Engineer: The target is the type II transport protein GspH from Acinetobacter stercoris: MYRQEMNKIYQTIKHDIVFAKINALSQHQNIIICPSENFLICENNYWHKGMLIFVDKNMNKERDSTEKILLSSKTNLKYGTLIWKGFGNDQVLRFRSDNGLPLDSNGTFHYSAKDPDYSLNIYVSRMAQTRFEKTGK

The starting design is a 72-residue minibinder: NDDDVTEEELDELDKKMADLYAKALKKLSPETRKKIIKAFIDELKEEYSNESLRFTKEYDKKFVERVKEILN

Modelled complex:
């Protein structure tokens, strides 16, 4: 159902952002959220398949085997697409080890459903607060 | 019927998330907590210039206020 997917994607994004923020602070580790279908490495343009959350030890914004996976969230969207638009061109959100805040990762997730009445802009603030706005009509 | 998430439901979720974050802060030294809270306050003084930032500034303020309340 369009509405169920719309509500679920917002909740998944909010949960994963809060998870990364809290864990970056509590573990004193830089943490990345990135798109992934295989849940092993970051895969650009796969936000509609899943999100991979991992510890970024070498500051290269890519996952290797030494970087611990903390969470994998299957999005597997059936009714729409999901695009992240931040200030950088990278498809990652990075949370600082010293305070848990996103580094340069404020921006907007655009969920574009096939029925535009169920499309959302999901705003992510500098302090990783999230809100959404329906973009249909 | 009752399809959409309400602003009240979103506010309650935000409070719960601020509570979890504050719990993590309480495990840090008082000096480190003060540094982090000061950084939040300084960040709120910065210009919220793009569309997503302007929309969310109110919620960043509420987050900082809630965390400060819990830490007292």
């Amino acid at each position: 159902m369009y509405r169920q997917e719309m509500n679920k994607i917002y909740q998944t994004i909010k949960h994963d952002i809060v998870f990364a923020k809290i864990n970056a602070l509590s573990q004193h580790q830089n943490i990345i959220i990135c798109p992934s279908e295989n849940f092993l490495i970051c895969e650009n343009n796969y936000w509609h398949k899943g999100m991979l959350i991992f510890v970024d030890k070498n500051m290269n914004k890519e996952r290797d085997s030494t970087e611990k996976i903390l969470l994998s969230s299957k999005t597997n969207l059936k009714y729409g697409t999901l695009i992240w638009k931040g200030f950088g061109n990278d498809q990652v959100l990075r949370f600082r080890s010293d305070n848990g805040l996103p580094l340069d990762s404020n921006g907007t997730f655009h969920y574009s459903a096939k029925d535009p009445d169920y499309s959302l802009n999901i705003y992510v603030s500098r302090m990783a607060q999230t809100r959404f706005e329906k973009t249909g009509k | 019927n009752d399809d959409d998430v309400t602003e009240e439901e979103l506010d309650e979720l935000d409070k719960k998330m601020a509570d979890l974050y504050a719990k993590a802060l309480k495990k840090l030294s008082p000096e480190t907590r003060k540094k982090i809270i000061k950084a939040f306050i300084d960040e709120l003084k910065e210009e919220y210039s793009n569309e997503s930032l302007r929309f969310t500034k109110e919620y960043d303020k509420k987050f900082v206020e809630r965390v400060k309340e819990i830490l007292n």

What does the site look like?

Analyst: All structures and binding effects here are computed, with nothing measured in an experiment. Binder helix 1 offers acidic side chains to the target's Lys14 and Arg131, and hydrophobic ones to its Tyr10, Val18, Ile22 and Phe132. Helices 2 and 3 cover the target's loop around Asn99 and its stretch from Tyr123 to Arg131.

Engineer: What about Val5 to Leu, in the binder's opening loop?

Analyst: Val5 only grazes target Phe132. The swap is predicted to be tolerated. The longer leucine rests against Phe132, but brings no clear benefit, so the starting design remains the running best.

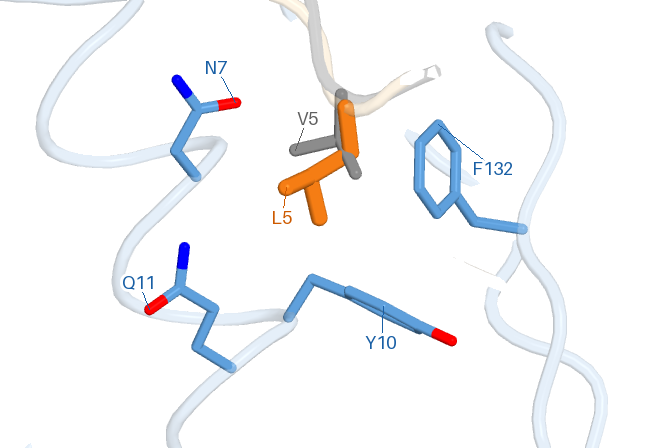
Val5 to Leu, with the old side chain gray, the new one orange, and target Asn7, Tyr10, Gln11 and Phe132 blue. Throughout, dashed lines are the polar contacts of just the one model drawn; the discussion ignores those that don't recur across predictions.

Engineer: And Val5 to Ala with Leu53 to Phe?

Analyst: Val5 lies by target Phe132, while Leu53, in helix 3, touches target Phe87, Asn106 and Arg126. This variant is expected to be a weaker binder. Neither new residue keeps a stable contact. Alanine may be too short or phenylalanine too bulky, but their effects cannot be separated.

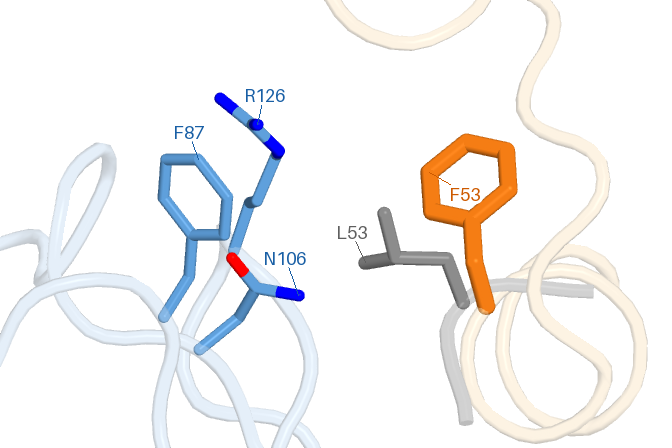
Leu53 to Phe, with target Phe87, Asn106 and Arg126.

Engineer: What happens with Asp11 to Leu?

Analyst: Asp11, in helix 1, forms a salt bridge with target Arg131. The swap is predicted to impair binding. Leucine hardly reaches the arginine and cannot offset its charge, which probably accounts for the loss.

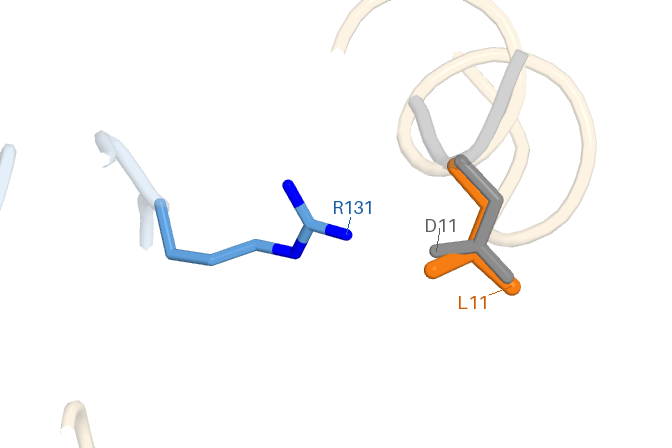
Asp11 to Leu, beside target Arg131.

Engineer: Thr6 to Ser?

Analyst: Thr6, in the opening loop, has no lasting contact with the target. Predicted binding is essentially unchanged. Serine makes no contact either, so the missing methyl group seems unimportant.

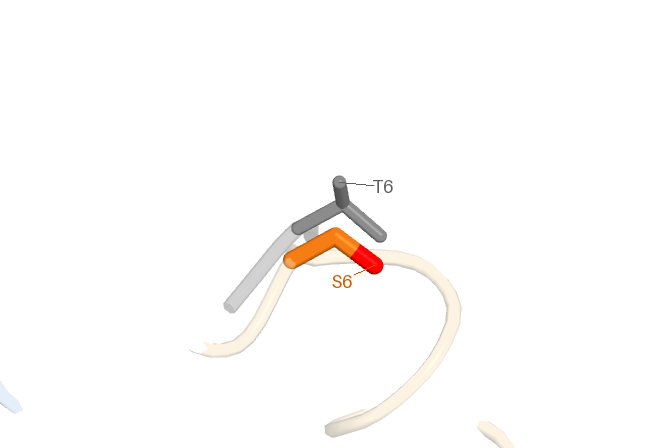
Thr6 to Ser, with no target residue near enough to show.

Engineer: How about Asp3 to Tyr with Asp60 to His?

Analyst: Asp3, in the opening loop, pairs with target Arg3 and makes a backbone hydrogen bond to target Asn7. Asp60, in helix 3, hydrogen-bonds to target Ser125 and touches Met127. Together the swaps are predicted to be severely damaging. The binder can no longer be placed reliably. Losing small acidic anchors may be why, though either swap could be responsible.

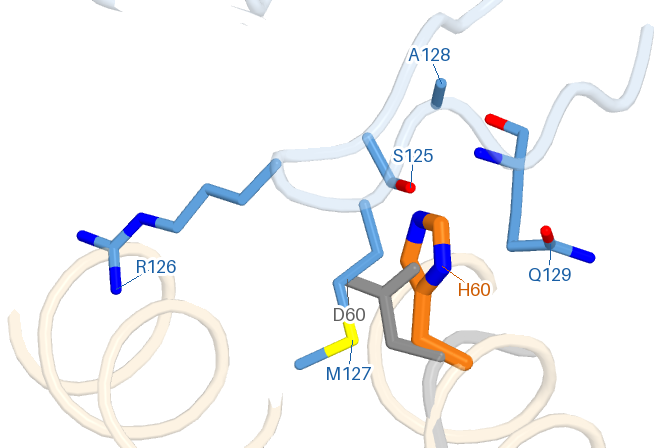
Asp60 to His, overlaid on the earlier pose, with target Ser125, Met127 and Gln129.

Engineer: What does Asp14 to Gln do?

Analyst: From helix 1, Asp14 bridges the target's Lys14 and Arg131. A weaker binder is expected. The binder sits differently, and glutamine finds no steady partner. A negative charge between those basic residues probably helps position the helix.

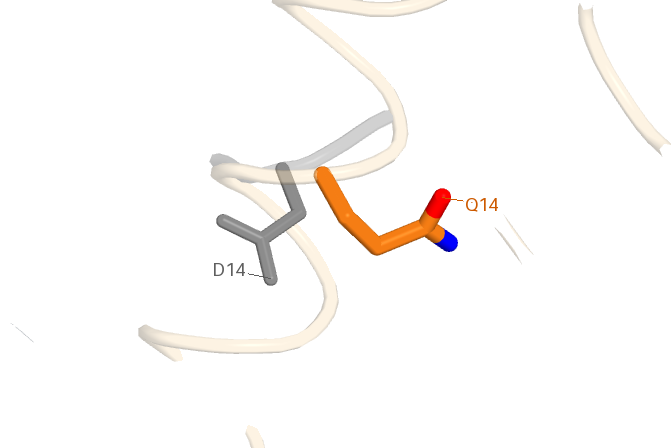
Asp14 to Gln, with the old binder overlaid on the new pose and no target residue close enough to draw.

Engineer: And Ile36 to Tyr with Phe55 to Ile?

Analyst: Ile36, in helix 2, rests on target Asn99, and Phe55, in helix 3, lies against target Tyr123 and Arg131. The pair is predicted to impair binding greatly. No dependable arrangement of the complex emerges. Crowding at binder position 36 and loss of the flat ring at 55 are both plausible causes.

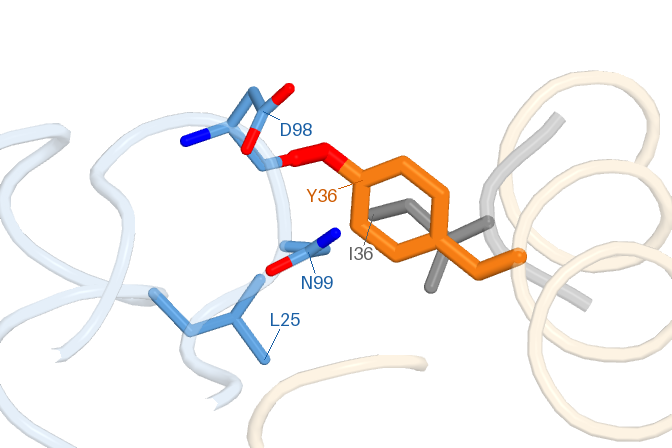
Ile36 to Tyr, with target Leu25, Asp98 and Asn99.

Engineer: What about Tyr48 to Arg with Leu53 to Glu?

Analyst: Tyr48, in the loop before helix 3, brushes target Arg126 and Met127, while Leu53 touches target Phe87, Asn106 and Arg126. The combination is predicted to be tolerated, and is not kept. Glu53 hydrogen-bonds to Asn106 and forms a salt bridge with Arg126, while Arg48 presses a like charge against that same arginine. Attraction and repulsion may cancel.

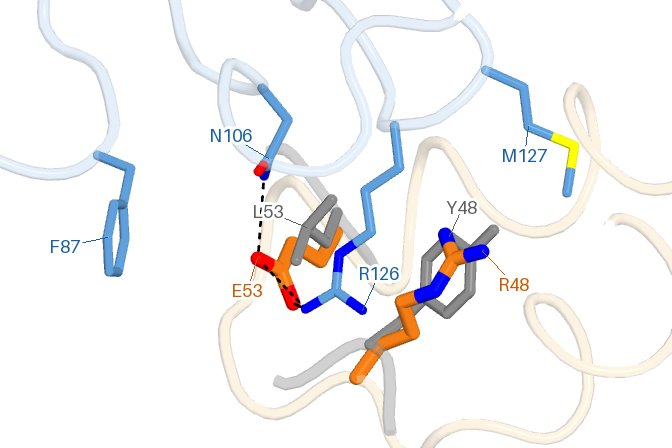
Leu53 to Glu and Tyr48 to Arg, with target Phe87, Asn106, Arg126 and Met127.

Engineer: Glu43 to Lys?

Analyst: Glu43, in helix 2, pairs with target Arg126 and touches Met127. Little change in binding is predicted. Lysine sits near the like charge of Arg126, but reaches target Leu103 and forms a salt bridge with target Asp104, apparently trading one charged partner for another.

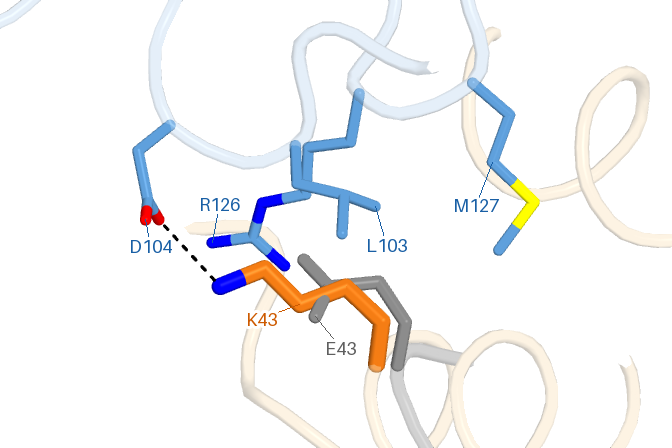
Glu43 to Lys, with target Leu103, Asp104, Arg126 and Met127.

Engineer: How does Met17 to Trp fare?

Analyst: Met17, in helix 1, sits against target Val18. This swap is predicted to be damaging. Tryptophan keeps Val18 and adds target His15, but binder Tyr59 loses target Gln129 and binder Phe63 loses target Met127. The large ring may disturb the seating of helix 3.

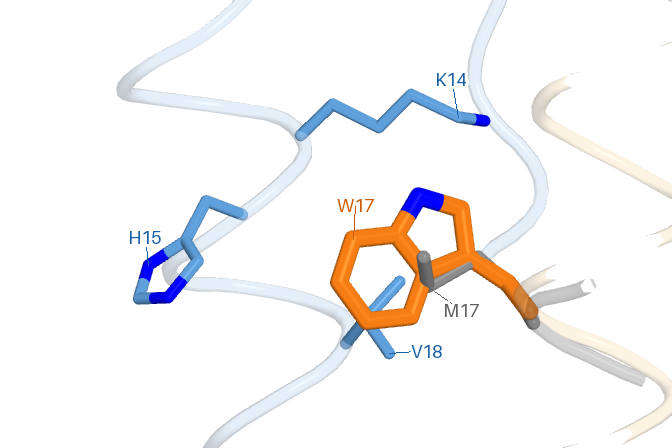
Met17 to Trp, with target Lys14, His15 and Val18.

Engineer: And Glu47 to Asp with Asn50 to Val?

Analyst: Both are in the loop before helix 3, where Glu47 makes a backbone hydrogen bond to target Arg126 and Asn50 touches target Phe87. The swaps are predicted to be tolerated. Asp47 preserves the bond, while Val50 gives up Phe87, suggesting that contact is dispensable.

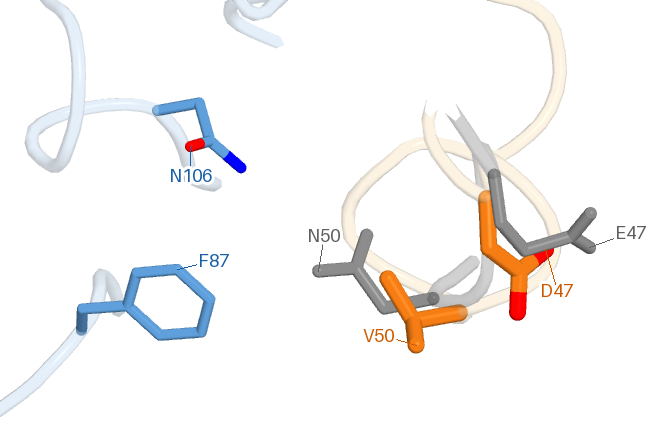
Glu47 to Asp and Asn50 to Val, with target Phe87 and Asn106.

Engineer: What about Leu20 to Pro with Asn50 to Lys?

Analyst: Leu20, in helix 1, meets target Ile22, and Asn50 meets target Phe87. This variant is expected to be a much weaker binder. Both contacts disappear and the binder shifts. Proline disrupts helical hydrogen bonding, making it a natural suspect, but lysine may contribute.

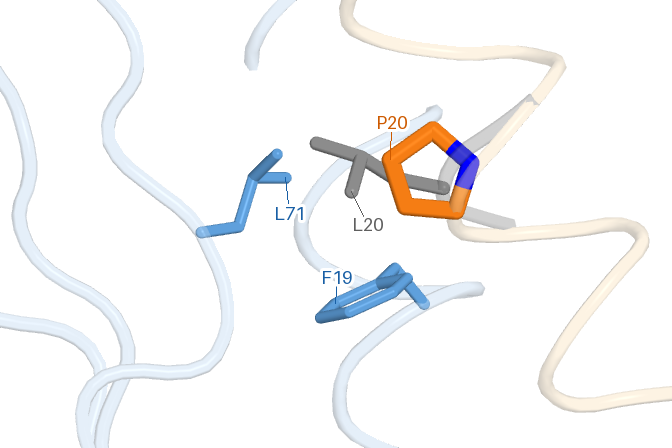
Leu20 to Pro, with the old binder overlaid on the new pose, near target Phe19 and Leu71.

Engineer: Ser52 to Glu?

Analyst: Ser52, early in helix 3, touches target Tyr123. The swap is predicted to improve binding, and this variant becomes the running best. Glutamate keeps Tyr123 and hydrogen-bonds to target Thr108, so its longer reach probably helps. Elsewhere, binder Asp4 pairs with target Arg3, and binder Tyr48 and Leu53 settle against target Arg126 and Gly107, respectively.

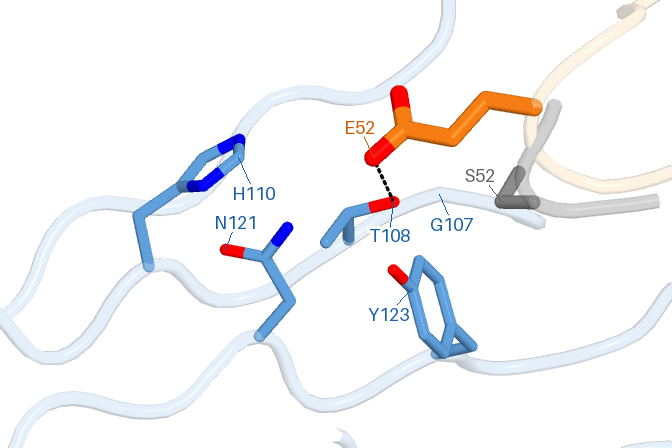
Ser52 to Glu, with target Gly107, Thr108 and Tyr123.

Engineer: With Glu52 in place, what does Glu51 to Lys do?

Analyst: Glu51, also in helix 3, has no stable target partner. Reversing its charge is predicted to impair binding. Lysine has no partner either, but binder Leu53 loses contact with target Asn106 and Tyr123. The effect seems indirect, and the contacts leave its cause unclear.

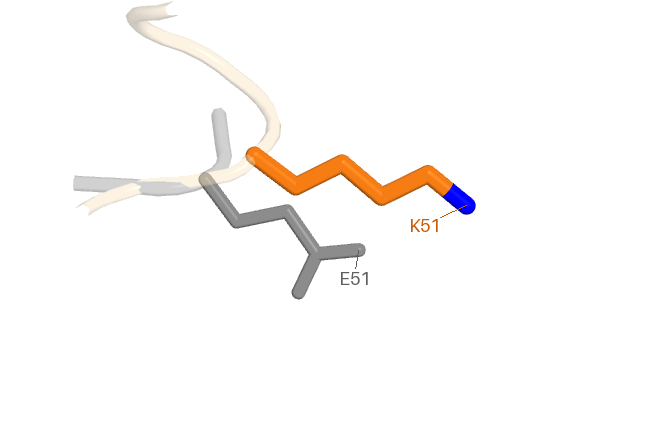
Glu51 to Lys, with no target residue within drawing range.

Engineer: And Tyr48 to Pro?

Analyst: In the running best, this loop tyrosine leans on target Arg126. The swap is predicted to be highly damaging. Proline loses that contact, and binder Val5 parts from target Phe132. Since arginine is tolerated here in the earlier pair, the position may need a long side chain or a backbone shape that proline forbids.

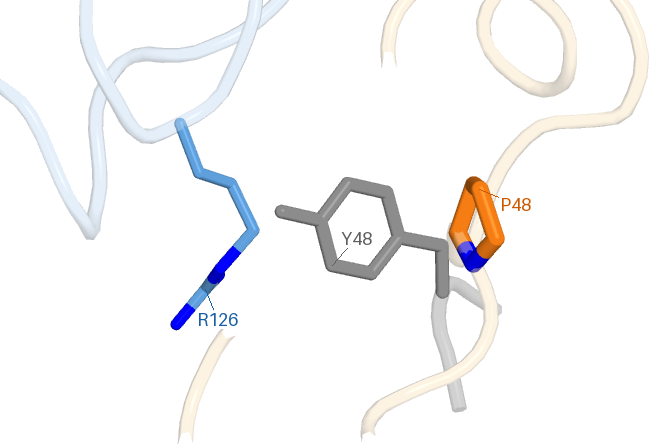
Tyr48 to Pro, beside target Arg126.

Engineer: How about Val5 to Leu with Phe40 to His?

Analyst: Val5 now rests on target Phe132, and Phe40, in helix 2, on target Asn99, Leu101 and Met127. The pair is predicted to be advantageous, and both swaps join the running best. Leu5 moves to target Asn7 and Gln11. His40 keeps Leu101 and Met127 and adds a hydrogen bond to target Lys21. The opening loop gains backbone hydrogen bonds to target Arg3 and Asn7, although some contacts go, including binder Asp11's salt bridge.

Val5 to Leu alone changes little in the starting design, which hints that histidine's polar ring matters. The background differs here, however, so neither swap can take sole credit.

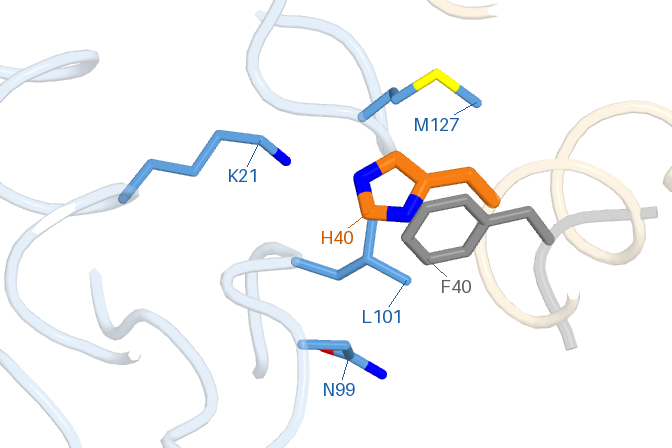
Phe40 to His, with target Lys21, Asn99, Leu101 and Met127.

Engineer: What happens with Leu20 to Val?

Analyst: In the running best, Leu20 only skims target Ile22. The variant is expected to be a weaker binder. Valine does nestle against Ile22, and binder Asp11 regains its salt bridge, but binder Asp2 loses its bond to target Arg3 and binder Phe63 leaves target Lys21. These mixed changes give no clear explanation, though branched valine generally suits helices less well.

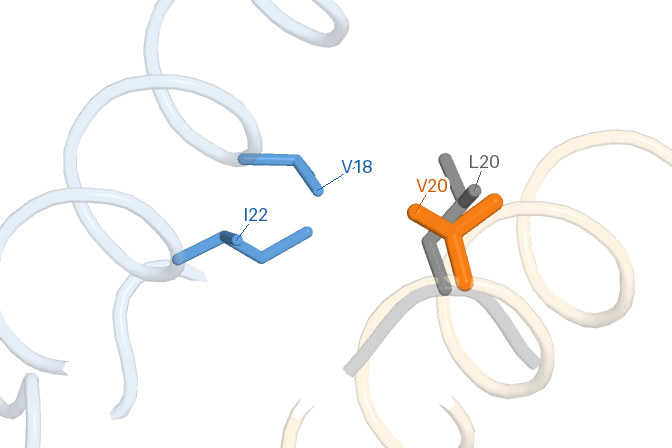
Leu20 to Val, with target Val18 and Ile22.

Engineer: Which design is best overall?

Analyst: The one carrying Val5 to Leu, Phe40 to His and Ser52 to Glu. It is expected to be a much stronger binder than the start, and its interface is modelled with confidence.

Its sequence is: NDDDLTEEELDELDKKMADLYAKALKKLSPETRKKIIKAHIDELKEEYSNEELRFTKEYDKKFVERVKEILN

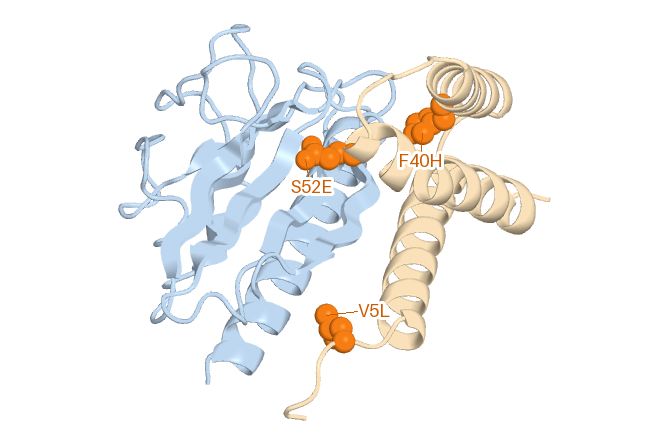
The final complex, with the target pale blue, the binder pale orange, and side chains that differ from the start as orange spheres.

Engineer: So what does this target want from a binder?

Analyst: The predictions favor acidic binder residues facing the target's basic ones: Asp4 for target Arg3 and Lys134, Glu7 for target Arg131, and Asp14 for target Lys14 and Arg131. Binder position 11 also does better with aspartate than leucine, though its salt bridge comes and goes.

For packing, they favor hydrophobic or aromatic side chains at binder Leu10, Met17 and Tyr21 along helix 1, and at Leu44, Phe55 and Phe63 over the target's stretch from Tyr123 to Arg131. Binder Tyr48 covers target Arg126, and binder Asp60 hydrogen-bonds to target Ser125. The predicted gains come from a longer acidic side chain at binder position 52, and from histidine at 40 together with leucine at 5.

In the binder, the predictions argue against proline at 48, tryptophan at 17, valine at 20, lysine at 51 and glutamine at 14. Proline in helix 1, phenylalanine at 53, and replacing Asp3, Ile36, Phe55 or Asp60 also look risky, although that evidence comes only from paired swaps.